The site on this target, a GIY-YIG nuclease family protein from Actinomycetes, posed a problem of mixed chemistry. Its helices exposed aliphatic and aromatic side chains, while charged residues and polar loops lay alongside. A binder had to cover the nonpolar surface without stranding those polar groups away from water or a partner.

Target sequence: MSPAILIPRQITRQLFPAVKKLAPLLNAAAFTNDGILRAELTCRAAVATVRREITAASAVYVTWDVRGRCRYVGSVHRGAPTAVSNRLAEHHQHRTEGGVRREEWVLLTVLPMRVDASPPVVLAAEGWAARILSPLDGVAHPQIDLVRPPAVIAAAMGT

Starting minibinder, 89 residues: SEMLEKGKKFANNFIKVTLKSIRFENEIKSGRLSLEEIKERKKEIKKILKEFLEDYKKDFDDKEFAKEIKKLIKDIMKAIDKAIKKKEQ

Predicted starting complex, target first:
């Protein structure tokens, strides 16, 4: 079995359980039905692609490595249509931050949220997603509310 | 490399189709969809899942894993059908 053939097997076996665990979060009224967008994140040129293709002003975003492991969870709120790309550009500018291995970020998933979702709701969704996904690179930026307040999560996800 | 790029494409498509399927299953359970909307979207999900399998087959020569993907698709459709049956009760 060549390594190139193993990549889909590894990705599927790691990604599918992780994505399935997100189901309670995806039921929250704050998330929209917008499509999930993809971009390669291994270089600064990928920021331009994200800027063109991803226009959500509020979102939770997730990065994954080539093996399908969750690397990082972040969010944007009350931003311009370039909010996600601007945030990713900031990640690539802070090369020495806390053990984050940005060179291993090869996939992006964006979970768009309603633009009128309040900042606490967006931050709670980020924290809950991070708790579900256990990102490997979770220390370089403030990991806003990885310590979850369950009542806030339940209100944001269930109402 | 070309095969790495195909793997990235597969991973993105896998995330897209599974999340669409999970969202649809949850929308059925919520009771917000009419039976007509459910029928239309079930057809679209089935089409998307079949296309996903065919795209995998085009990009990779791994017949045994294609069988695993087919089984996964069957499990997704079973979950959707189960949600529909519960709504009809």
């Amino acid at each position: 079995m060549s390594p190139a053939i193993l990549i889909p097997r590894q990705i599927t076996r790691q990604l599918f359980p992780a994505v399935k665990k997100l189901a309670p979060l995806l039921n929250a009224a704050a998330f929209t039905n917008d499509g999930i967008l993809r971009a390669e994140l291994t270089c600064r040129a990928a920021v331009a692609t994200v800027r063109r293709e991803i226009t959500a002003a509020s979102a939770v975003y997730v990065t994954w490595d080539v093996r399908g492991r969750c690397r990082y969870v972040g969010s944007v709120h009350r931003g311009a249509p370039t909010a996600v790309s601007n945030r990713l550009a900031e990640h690539h500018q802070h090369r020495t931050e806390g053990g984050v291995r940005r060179e291993e970020w090869v996939l992006l998933t964006v979970l768009p949220m309603r633009v009128d979702a309040s900042p606490p709701v967006v931050l709670a969704a980020e924290g809950w997603a991070a708790r579900i996904l256990s990102p490997l690179d979770g220390v370089a930026h403030p990991q806003i509310d990885l310590v979850r307040p369950p009542a806030v999560i339940a209100a944001a996800m269930g109402t | 490399s070309e095969m790495l790029e195909k793997g990235k494409k597969f991973a993105n498509n896998f995330i897209k189709v599974t999340l669409k399927s999970i969202r649809f299953e949850n929308e059925i359970k919520s009771g917000r969809l009419s039976l007509e909307e459910i029928k239309e979207r079930k057809k679209e999900i089935k089409k998307i899942l079949k296309e996903f399998l065919e795209d995998y087959k085009k990009d990779f020569d791994d017949k045994e894993f294609a069988k695993e993907i087919k089984k996964l698709i069957k499990d997704i459709m079973k979950a959707i059908d189960k949600a529909i049956k519960k709504k009809e009760q």

All structures and binding outcomes here were computed, not measured.

In the starting design, which served as the first lead, binder helix 1 laid A11, F14, I15 and L19 along target I11, L15, F16 and V19. Binder helix 3 added F65, E68 and L72 around target R9, T12 and F16. All mutations were in the binder.

## Mutant 1

A11->M + L19->W was a predicted loss for binding. Binder A11 had rested on target I11 and L107, and binder L19 on target V19 and I36. The larger side chains may have crowded helix 1, but the mutant could not be placed reliably and neither mutation was isolated.

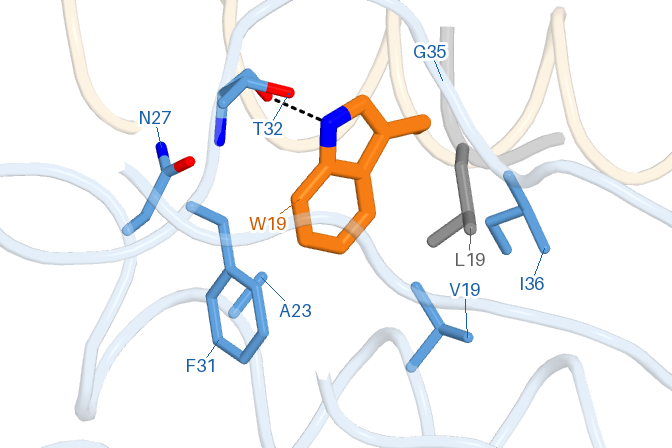
L19->W near target V19, A23 and I36, with the old side chain gray, the new one orange and target residues blue. Here and below, any dashes link polar atoms that lie close in one sampled model; only those that persist from model to model count as bonds in the text.

## Mutant 2

With G7->K in place, the binder was expected to bind worse. Binder G7, in helix 1, had only grazed target I7 and I11. A long, charged side chain may have suited these nonpolar neighbours poorly, though its position was uncertain.

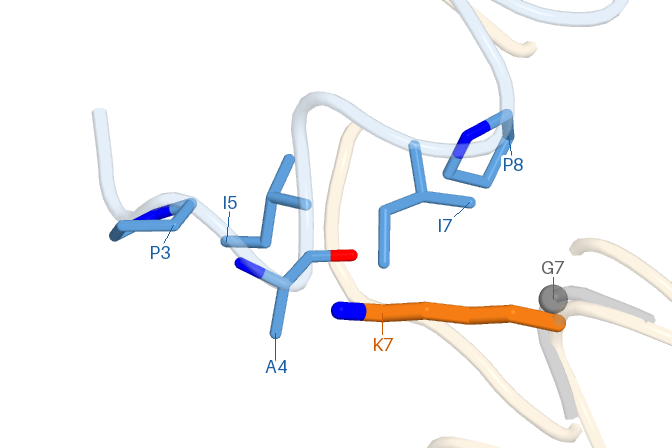
G7->K overlaid on the lead's pose, near target A4, I7 and P8.

## Mutant 3

Following F65->W, predicted binding was reduced. Binder F65 had lain against target P8, R9 and T12. No dependable pose emerged, so a poor fit of the larger indole ring remained an inference.

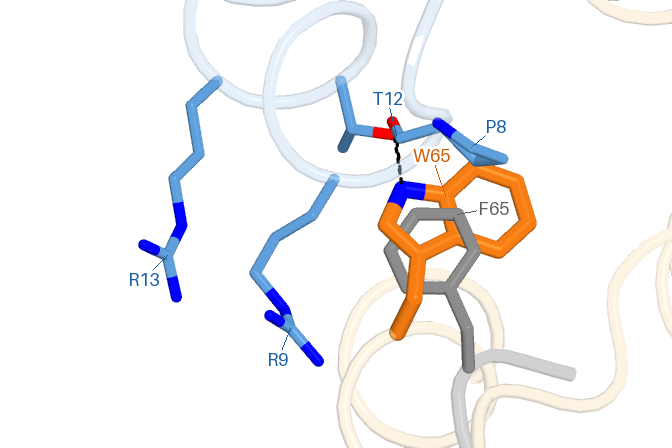
F65->W beside target P8, R9, T12 and R13.

## Mutant 4

With A11->V introduced, modelled affinity fell. Valine branches close to the backbone and favors helices less than alanine does. Either property could have disturbed packing on target I11 and L107, but the new contacts were unresolved.

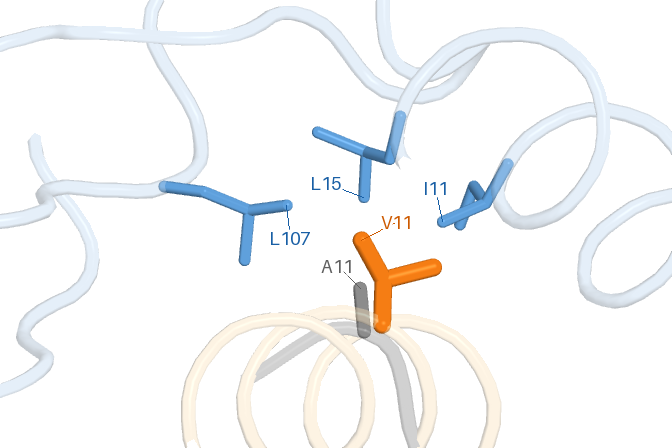
A11->V overlaid on the lead's pose, near target I11, L15 and L107.

## Mutant 5

Relative to the current lead, A11->Y + F65->Y gave a roughly equivalent binder in the prediction, and was not kept. Neither tyrosine could be located with confidence, so contacts offered no explanation. The result nevertheless argued against a simple size limit at binder position 11.

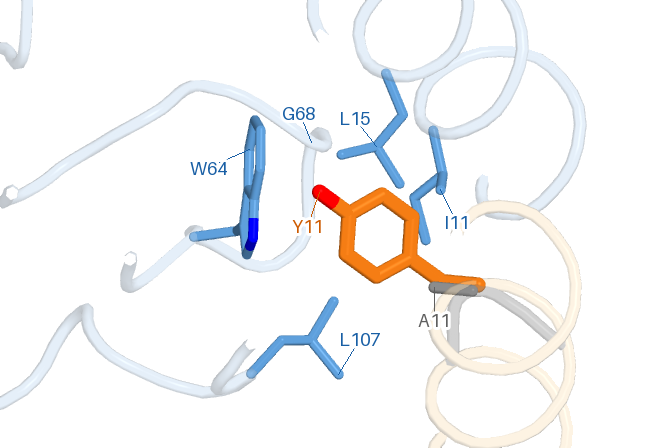
A11->Y overlaid on the lead's pose, near target I11, W64 and L107.

## Mutant 6

A11->Y + F65->Q was a computed loss for binding. It differed from mutant 5 only at binder position 65, suggesting that a six-membered aromatic ring suited target P8, R9 and T12 better than a flexible amide did. This pose was also uncertain.

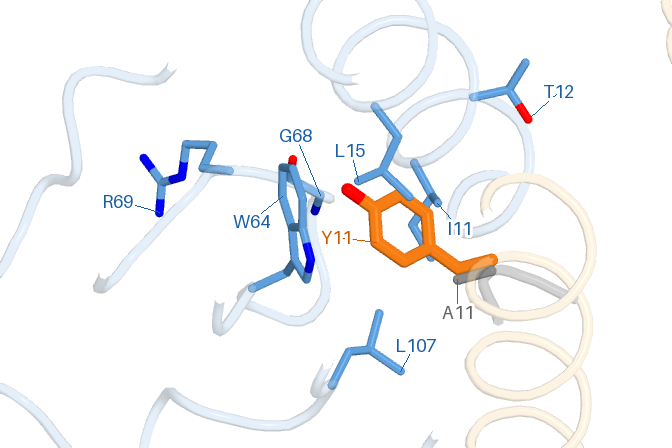
A11->Y overlaid on the lead's pose, near target I11, T12, W64 and L107.

## Mutant 7

Carrying I15->S + F65->E, the binder was predicted to bind worse. Binder I15 had covered target L15, and both mutations replaced nonpolar packing groups with polar ones. Glutamate might in principle pair with target R9, but no trustworthy model showed this.

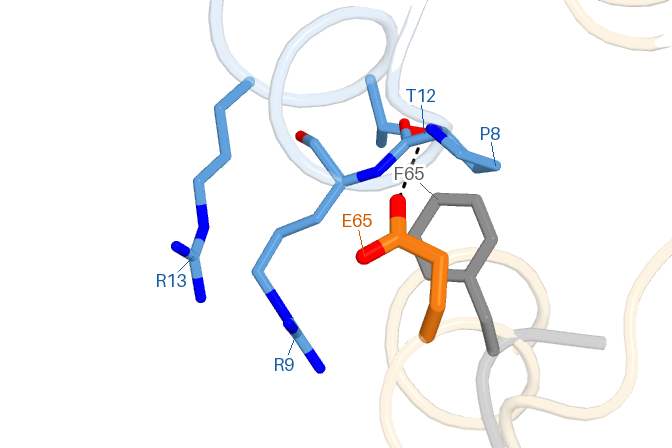
F65->E beside target P8, R9, T12 and R13.

## Mutant 8

Following N26->K + F65->M, computed binding was reduced. Binder N26, in helix 1, had hydrogen-bonded to target N27. Losing that amide, the ring at binder position 65, or both could have been responsible, and the mutant's placement was too uncertain to tell.

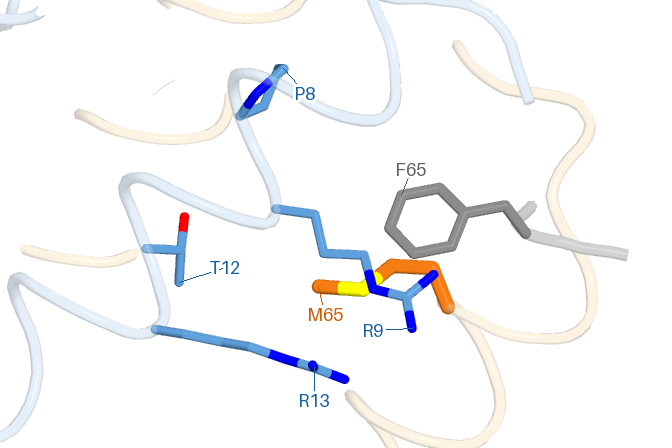
F65->M beside target P8, R9, T12 and R13.

## Mutant 9

With A11->G introduced, predicted affinity fell. Glycine removed the methyl group that had met target I11 and L107, and may also have loosened helix 1. No reliable arrangement was found.

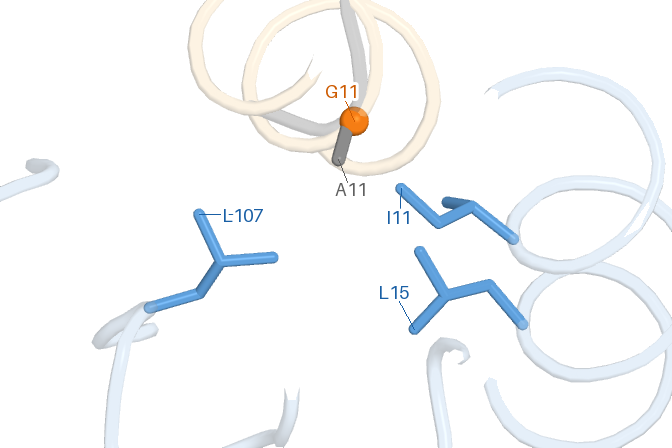
A11->G overlaid on the lead's pose, near target I11, L15 and L107.

## Mutant 10

Relative to the current lead, L72->Q made a poorer predicted binder. Binder L72 had leaned on target F16, whose ring was probably better served by a hydrocarbon than by an amide. The glutamine's contacts could not be assigned.

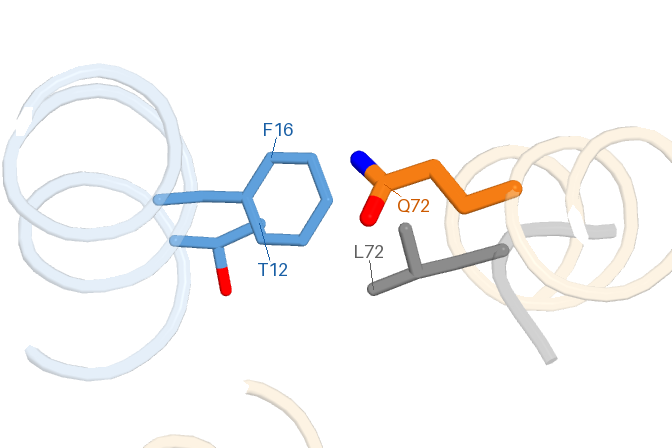
L72->Q beside target T12 and F16.

## Mutant 11

K8->V + N12->D was a large predicted gain for binding, and this mutant became the current lead. In helix 1, binder K8 had formed a salt bridge with target E40, whereas V8 lay against target R38. Binder N12 had touched target R38, whereas D12 contacted target I36 and hydrogen-bonded to its backbone.

The binder also shifted. Its L4 reached target A4 and I7, its I15 reached target F16, and its E5 left the like-charged target E40. Binder F10 and A11 lost contact with target P8 and L107, respectively. The new hydrogen bond, added packing and relieved repulsion may all have helped, but neither mutation could be credited alone.

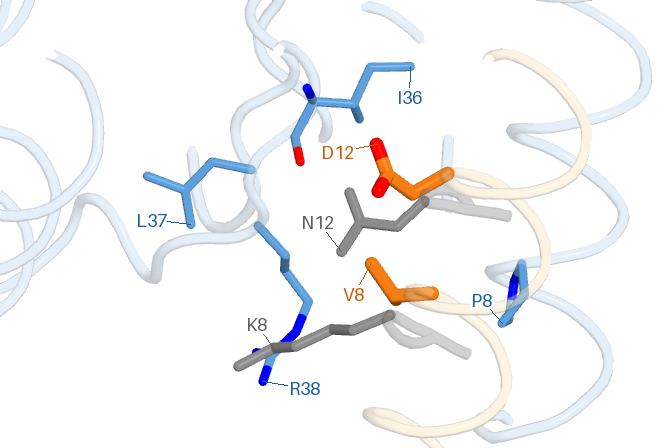
K8->V + N12->D near target I36, L37 and R38, with the old binder overlaid on the new pose.

## Mutant 12

With G7->I in place, the binder was expected to bind far worse. Binder G7 had just brushed target P8. Although isoleucine could not be placed, this result and the earlier lysine suggested that helix 1 needed glycine's close approach here.

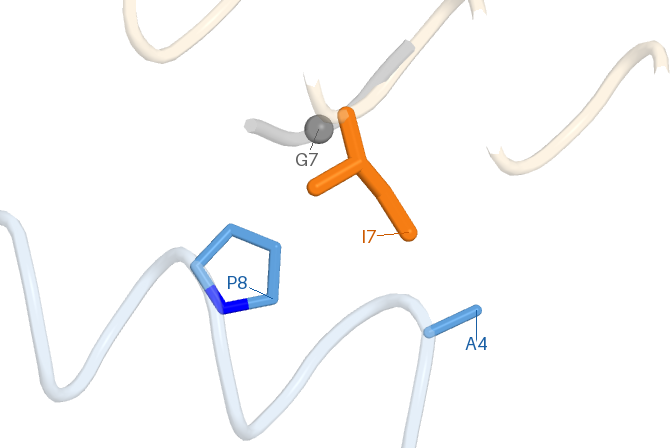
G7->I overlaid on the lead's pose, near target A4 and P8.

## Mutant 13

Following R23->H + F65->V, modelled binding was sharply reduced. Binder R23, in helix 1, had skimmed target N27, F31 and N33, while binder F65 had covered target R9, T12 and R13. Loss of the ring was a plausible cause, but the mutations were not separated and the geometry was unclear.

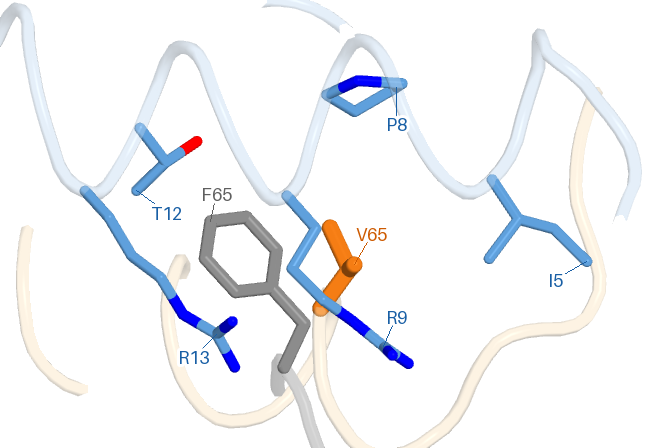
F65->V beside target P8, R9, T12 and R13.

## Mutant 14

With T18->G introduced, computed affinity fell steeply. Binder T18 had sat against target F16, which glycine scarcely reached. Elsewhere, binder K16 gained contact with target G35 and binder D62 lost target I5. Reduced packing and a more flexible helix 1 were both possible causes.

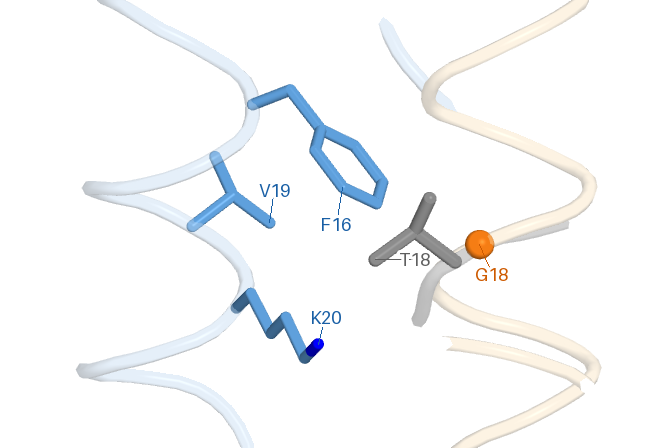
T18->G beside target F16, V19 and K20.

## Mutant 15

Relative to the current lead, I22->F made a better predicted binder, and it was carried forward. Binder I22, in helix 1, had contacted target K20 and A23. Phenylalanine kept both and extended to target F16 and V19, probably burying more of the nonpolar helical face.

As the pose adjusted, binder F10 gained target P8 and I11, and binder V8 moved from target R38 to E40. Binder L4 and I15 lost target I7 and F16, respectively.

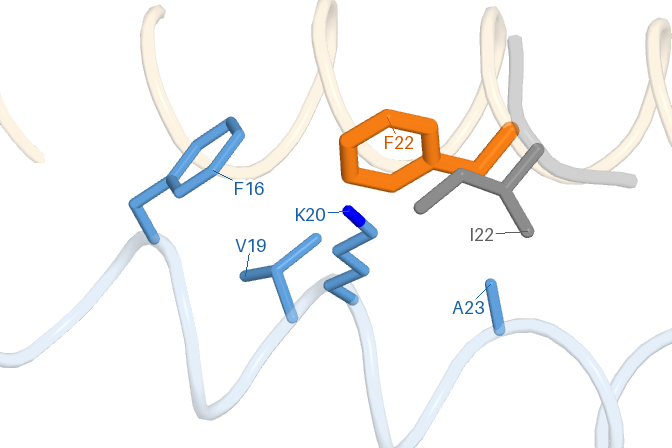
I22->F near target F16, V19, K20 and A23, with the old binder overlaid on the new pose.

## Mutant 16

V8->K + K16->Y was about binding-neutral in the prediction, and was not kept. Binder V8 had contacted target L6, E40 and L107, whereas lysine hydrogen-bonded to target T42 and lay on target V106. Binder K16, also in helix 1, had hardly reached target I36, whereas tyrosine covered target I36 and R38.

These contacts may have been offset as binder E5 returned near target E40 and binder L4, F10 and A11 each lost some packing. Valine at binder position 8 thus appeared replaceable, at least alongside Y16.

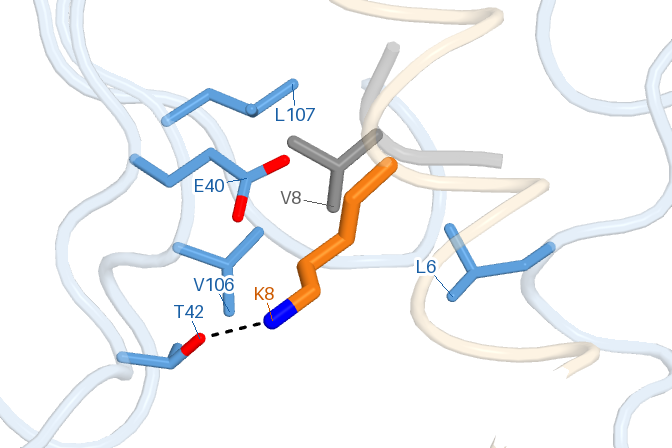
V8->K among target L6, E40, T42, V106 and L107.

## Mutant 17

With T18->G in the F22-containing lead, the binder was predicted to bind far worse. Here binder T18 had only grazed target V19, and glycine only grazed target F16. The binder shifted, gaining helix 3 contacts with target R13 and F16 but losing helix 1 contacts with target I11, R38 and E40. Threonine's direct contacts explained little, so destabilization of helix 1 was a more plausible account of both T18->G results.

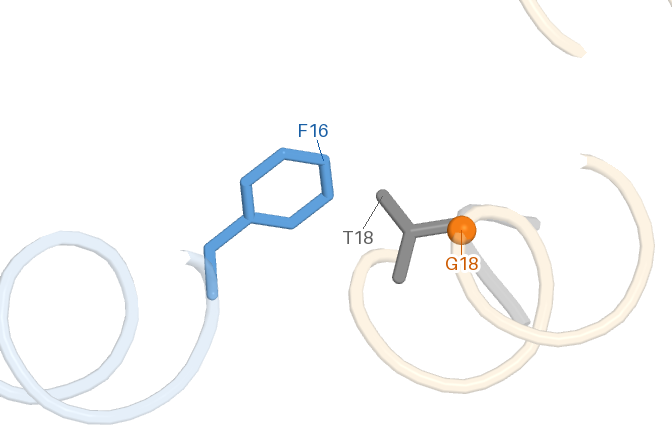
T18->G near target F16, with the old binder overlaid on the new pose.

## Mutant 18

Following I15->V + F60->M, predicted binding was reduced. At binder position 15, valine kept target L15 and V19 but exchanged target W64 for I36. In the binder loop, F60 had rested on target P8, whereas methionine met target I5. In the shifted pose, binder F10 lost target P8 and I11, and new packing by binder M3 and L4 apparently did not compensate. Neither mutation was tested alone.

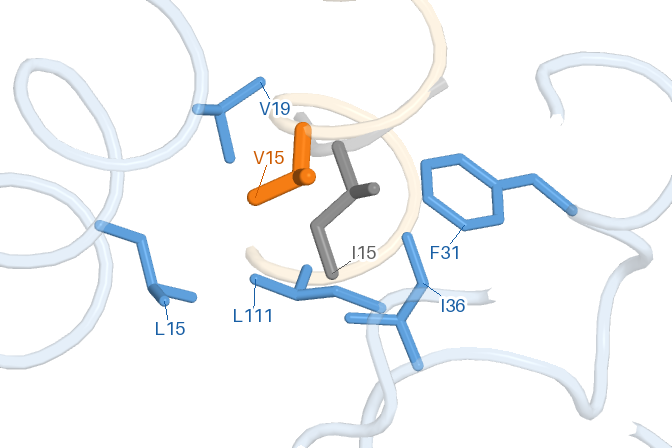
I15->V near target L15, V19 and I36, with the old binder overlaid on the new pose.

## Final design and site preferences

The best design was mutant 15, carrying K8->V + N12->D + I22->F. It was predicted to bind far better than the starting design, and its interface was modelled with confidence.

Final sequence: SEMLEKGVKFADNFIKVTLKSFRFENEIKSGRLSLEEIKERKKEIKKILKEFLEDYKKDFDDKEFAKEIKKLIKDIMKAIDKAIKKKEQ

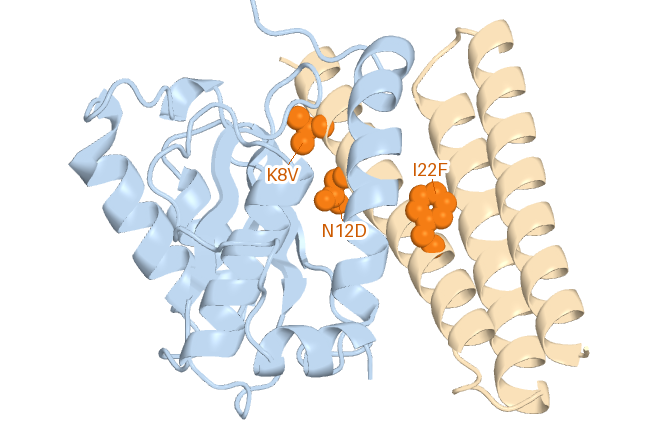
The final complex, with the target pale blue, the binder pale orange and the side chains changed from the start as orange spheres.

The predictions favored a continuous nonpolar face on binder helix 1, with F10, F14, I15, L19 and an aromatic F22 covering the target from P8 to A23. Binder Y56, F60, F65 and L72 flanked this face at target P8, T12 and F16. Of the replacements for binder F65, only tyrosine appeared in a mutant that held level.

At the rim, the favored design supplied polar partners. Binder D12, introduced together with V8, formed a salt bridge with target R38, and binder D62 and E68 paired with target R9. Binder R23 hydrogen-bonded to the backbone of target L26, T32 and N33, and binder N26 to target N27.

The predictions disfavored large side chains at binder position 7, glycine or valine at 11, glycine at 18, tryptophan at 65 and glutamine at 72. Less certainly, because the mutations came in pairs, they also disfavored shrinking binder I15 or removing the aromatic ring at position 65.